Side-chain replacements in a minibinder against an EthD family reductase

The binder covers a surface of an EthD family reductase from Shimazuella where helices and loops lie beside an exposed beta strand. Its first helix lies across a largely hydrophobic patch, and its first strand runs alongside the target's strand. All structures and binding outcomes here are computed, with no affinity measurements behind them.

Target sequence: MYKLLILFKKPENEEEFEHFYYEEFIPLAVNIDGLERMELTKIKPPFGIARDIPSPFDLQIEFYFQTKQTFQFFINESELGQEFQEKLSSYTAPIYTLAWGQTEVISKSEIVARYNEHLIRSSSQ

Starting binder sequence: SAKIPSRLARRLIVNFLWELIKLSIKAHDEAEAAGEDADAGKPFLRIPQLYYEDGEWRLALSGPGFDAEKFERRNREAIERSLAEINAN

Each design is made from, and compared with, the best one so far, called the working design. Replaced residues always belong to the binder.

The first design makes A78->L in the second helix, where alanine has no steady target contact. Computed binding is essentially unchanged, and alanine stays. Leucine also makes no lasting contact, so its added bulk probably has nothing to engage.

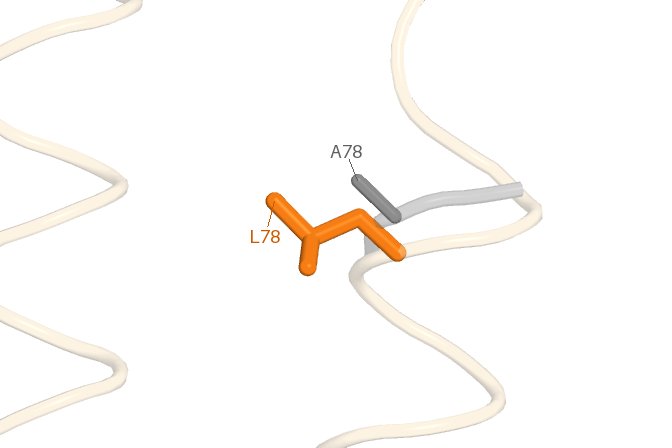
A78->L, with no target residue near enough to draw; in all close-ups the old side chain is gray, the new one orange and target residues blue. In every panel, a dashed line is a polar contact in that particular model; the description keeps to bonds found in a majority of the models.

W18->L + K22->S alters the first helix. W18 lies against target L4, I75, G81, F84 and Q85 and hydrogen-bonds to Q85, while K22 touches target I75. The pair is predicted to bind more weakly and is dropped. L18 reaches only target F84, Q85 and L98, without the hydrogen bond, and S22 bonds to target N76. Leucine probably underfills the tryptophan's site, though either replacement could contribute.

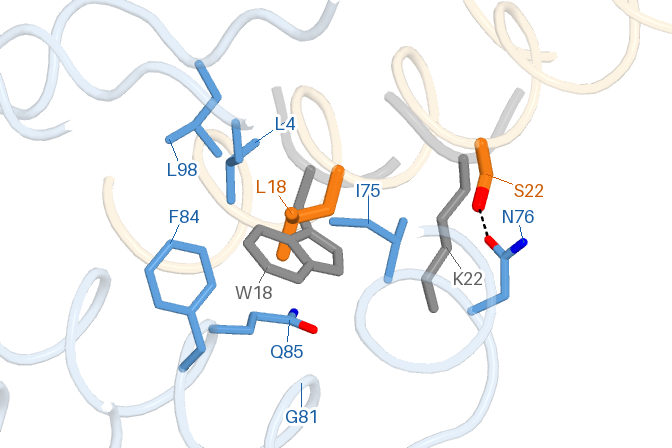
W18->L + K22->S with target L4, I75, N76, F84 and Q85.

L45->A shortens a first-strand side chain that rests on target W100. The modelled interface deteriorates sharply, so leucine is kept. Alanine has no steady contact, and neighboring binder F44 loses its packing against target W100 and G101 and its backbone bond to Q102. Leucine may therefore help seat this part of the strand.

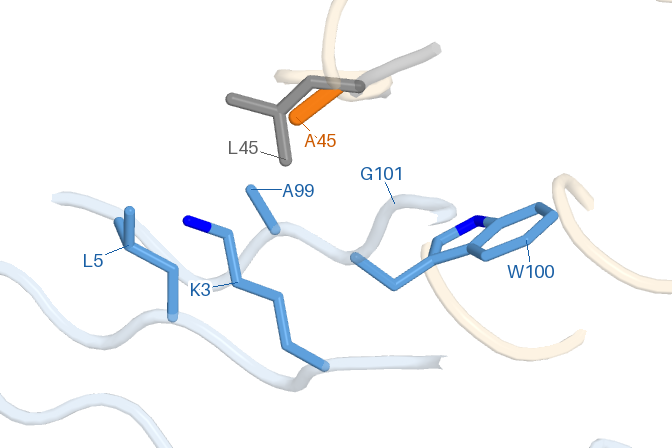
L45->A with target A99, W100 and G101.

In K22->Q + H28->N, the outgoing first-helix residues touch target I75 and W100, respectively. Computed binding goes up, and this becomes the working design. Q22 hydrogen-bonds to the backbone of target I75, N28 stays against W100, and binder P43 gains contact with target T103. The glutamine amide plausibly suits an exposed backbone carbonyl, but neither replacement is tested alone.

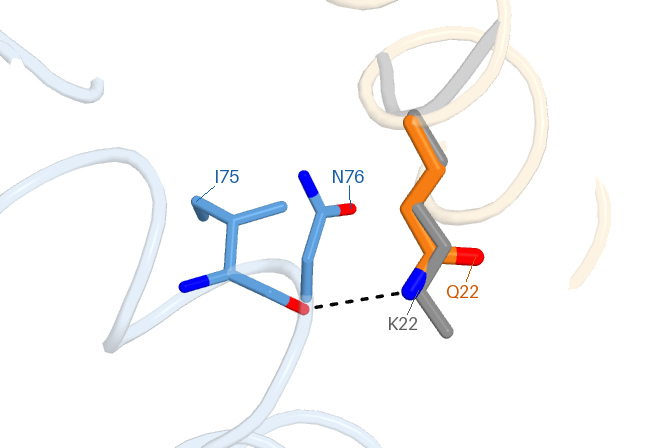
K22->Q with target I75 and N76.

P43->F + E56->K replaces a loop proline touching target T103 and E104 and a second-strand glutamate with no steady target contact. The calculation strongly disfavors the pair, which is discarded. F43 retains only E104, K56 stays clear of the target, and binder F44 loses its packing against target W100, G101 and Q102. Proline's rigidity may position F44, although an effect of the charge reversal cannot be excluded.

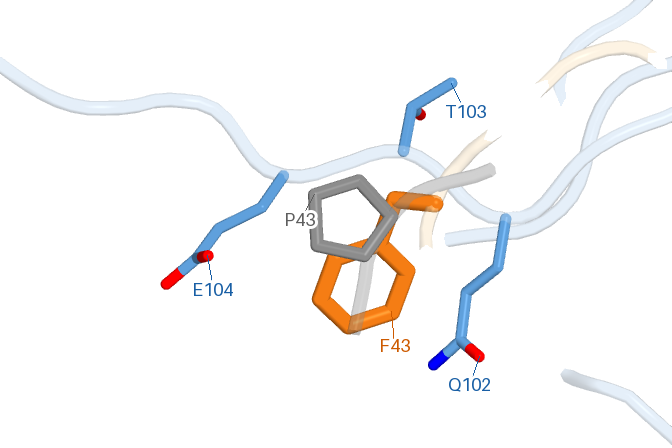
P43->F with target Q102, T103 and E104.

L50->V changes a first-strand residue that, at this stage, has no steady target contact. The modelled interaction is about as strong as before, and leucine remains. Valine likewise stays off the target, which may explain the tolerance.

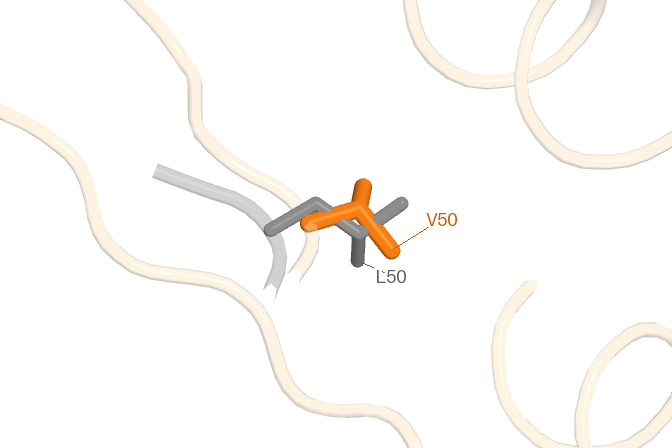
L50->V, with no target residue close enough to draw.

I47->V trims the strand residue lying against target A99. Predicted binding holds level, and the working design stands. Valine keeps the contact, suggesting that isoleucine's extra carbon is dispensable.

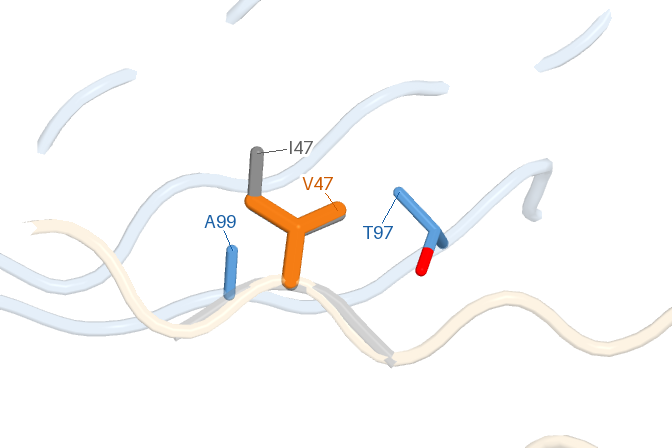
I47->V with target T97 and A99.

F44->L + I47->Q changes the same strand. F44 covers target W100, G101 and Q102 and shares a backbone hydrogen bond with Q102, while I47 touches target A99. Computed binding falls steeply, and neither replacement is retained. L44 keeps the backbone bond but none of the packing, and Q47 still meets A99. The missing aromatic ring is a likely cause, though a polar amide at position 47 may also be costly.

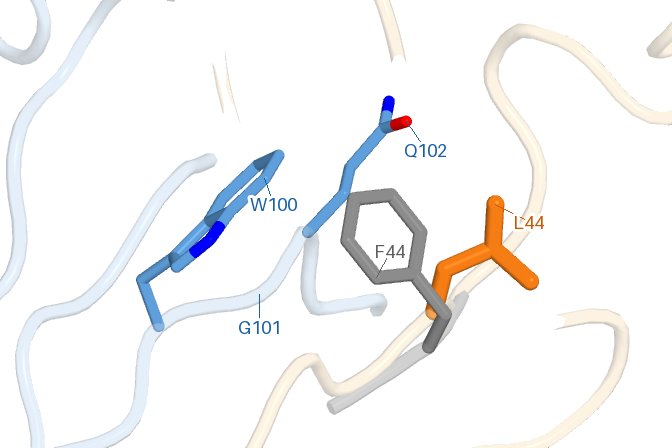
F44->L with target W100, G101 and Q102.

P48->F replaces a strand proline that makes a backbone hydrogen bond to target T97. This design is predicted to bind more tightly and becomes the working design. F48 pairs backbone to backbone with target L98, and binder P5 and L17 gain contact with target Y96. Proline lacks an amide hydrogen, so removing it probably lets the strands pair further. The benefit may owe little to the phenyl ring itself.

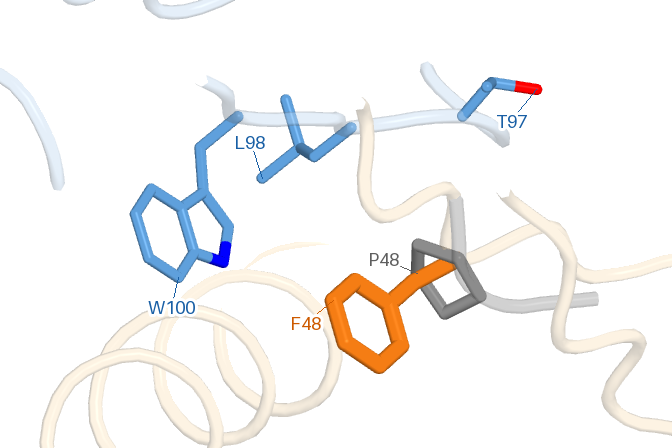
P48->F with target T97, L98 and W100.

I21->Y enlarges a first-helix residue nestled against target L98, A99 and W100. The modelled interaction gets much weaker, and isoleucine stays. Tyrosine adds contacts with target L4 and I75 and hydrogen bonds to the L5 and A99 backbone, but binder W18 loses target L4. Despite its added contacts, the large ring may crowd the site and displace W18.

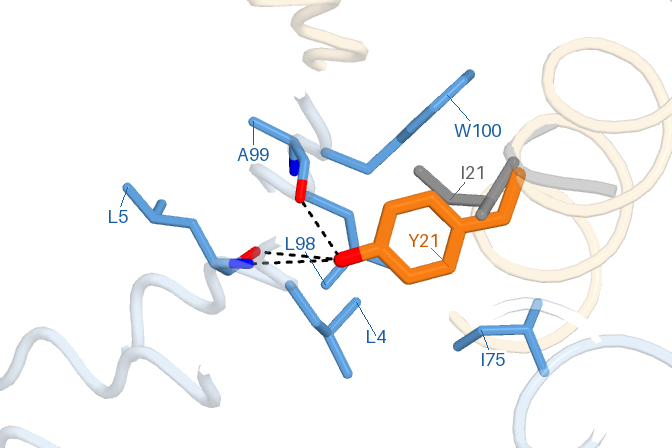
I21->Y with target L4, L5, I75, L98, A99 and W100.

R10->H replaces a first-helix arginine that touches target T92 and P94 and hydrogen-bonds to the T92 backbone. The calculation shows no clear preference, so arginine is kept. Histidine bonds to the backbone of target L88 and Y91 and touches S89, Y91, P94 and I95, apparently trading one adequate arrangement for another.

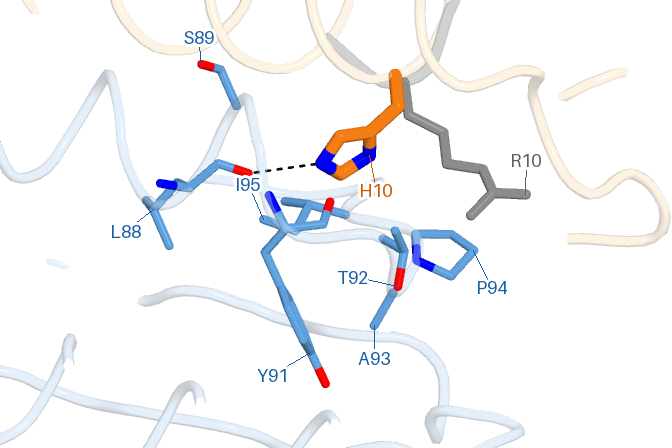
R10->H with target L88, S89, Y91, T92, P94 and I95.

I4->K + S24->Q changes a loop residue that grazes target E12 and a helix residue that touches and hydrogen-bonds to target W100. Computed binding hardly moves, and the pair is not adopted. K4 forms a salt bridge with E12, and Q24 preserves serine's interactions. A salt bridge at the rim may gain little in competition with water.

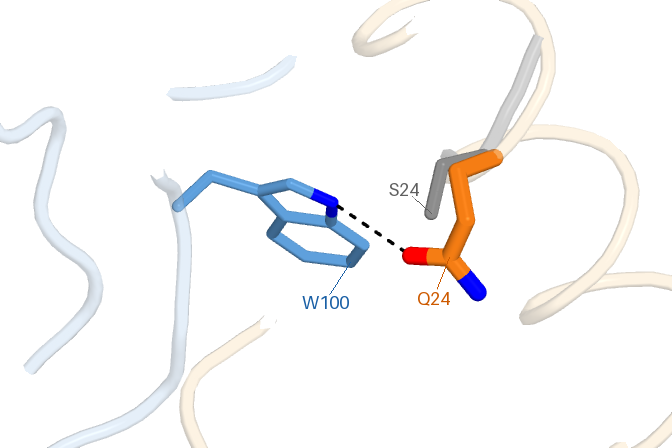
S24->Q with target W100.

R46->K concerns a strand residue that lies against target W100 and pairs with its backbone. The modelled interface is comparable, and arginine remains. Lysine keeps both interactions, probably because neither requires arginine's guanidinium group.

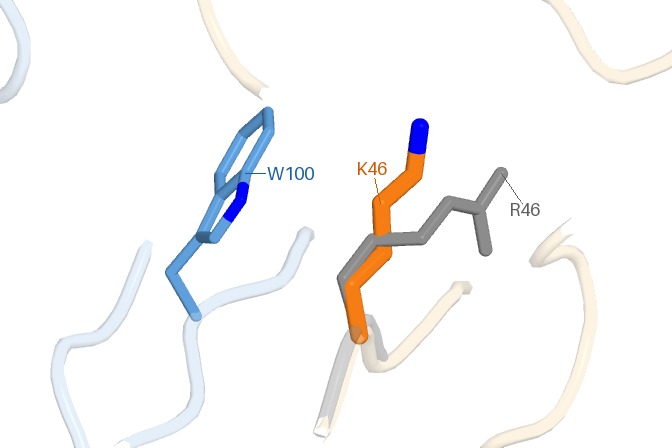
R46->K with target W100.

I21->T + K42->Q replaces the isoleucine against target L98, A99 and W100 and a loop lysine that only brushes target Q102. Predicted binding is about the same, leaving the working design in place. T21 touches only W100, and Q42 remains marginal. Position 21 seems to tolerate shrinking better than enlargement, although the paired replacement could mask a cost.

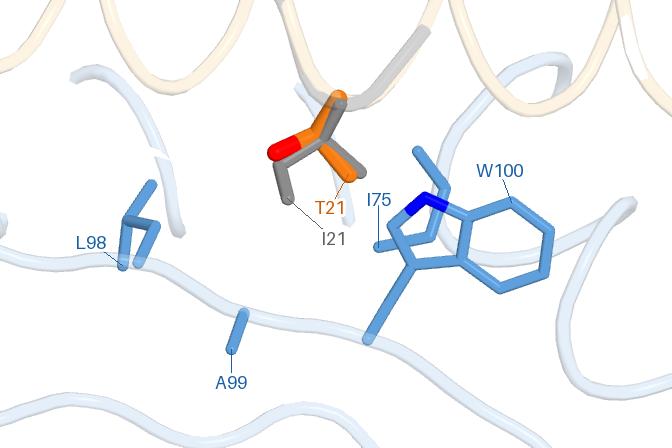
I21->T with target I75, L98, A99 and W100.

R11->H removes a first-helix arginine that touches target S89 and forms a salt bridge with E86. The change is neither favored nor disfavored by the calculation and is not carried forward. Histidine touches and hydrogen-bonds to S89, which may offset the lost bridge.

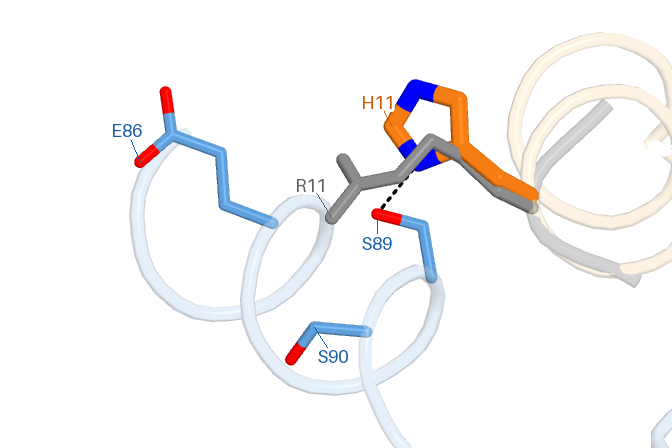
R11->H with target E86, S89 and S90.

R7->M + I13->V changes first-helix residues that make only glancing contact with target T92 and I95, respectively. The modelled interaction stays at a similar strength, and both original residues remain. M7 settles against T92 and V13 against target Y96, but these peripheral contacts appear to add little.

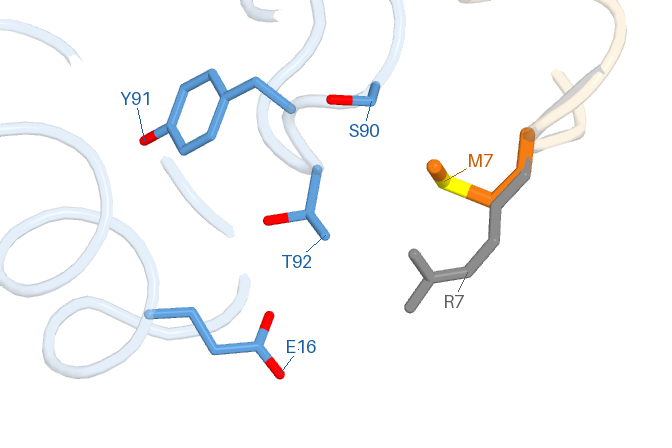
R7->M with target S90, Y91 and T92.

The best design overall carries K22->Q + H28->N + P48->F. It is predicted to bind much more tightly than the start, with a confidently modelled interface. Its strand pairing now extends to binder L50 and target Y96, and binder Q49 hydrogen-bonds to target T97.

Final binder sequence: SAKIPSRLARRLIVNFLWELIQLSIKANDEAEAAGEDADAGKPFLRIFQLYYEDGEWRLALSGPGFDAEKFERRNREAIERSLAEINAN

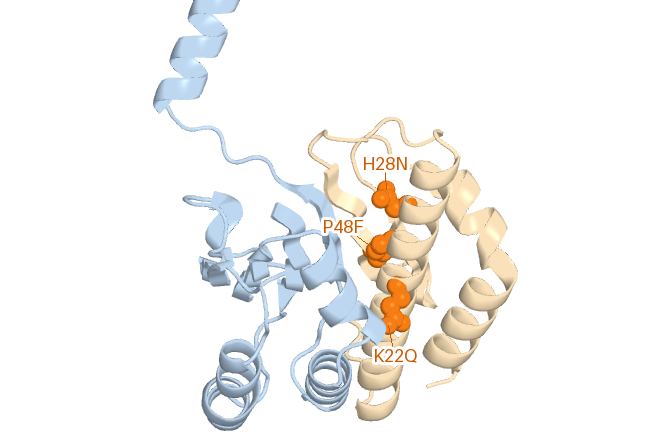
The final complex, with the target pale blue, the binder pale orange and side chains that differ from the start as orange spheres.

The predictions favor a binder strand paired along target Y96, L98, W100 and Q102, with a residue at position 48 that can donate a backbone hydrogen bond. They favor keeping P43, aromatic F44 and hydrophobic L45 near target W100 to E104, since every design that loses F44's packing is predicted to bind far more weakly. On the helix, they favor a large aromatic at 18 against target L4, I75, F84 and Q85, a compact side chain at 21, and the amide pair Q22 and N28. Binder V14, L17 and I25 supply further hydrophobic contact, and D29 and E32 pair with target K68, though none of these is varied. The changes to avoid are proline at 48, tyrosine at 21, alanine at 45 and, less certainly, leucine at 18 or 44. Extra contacts at the rim bring no clear predicted gain.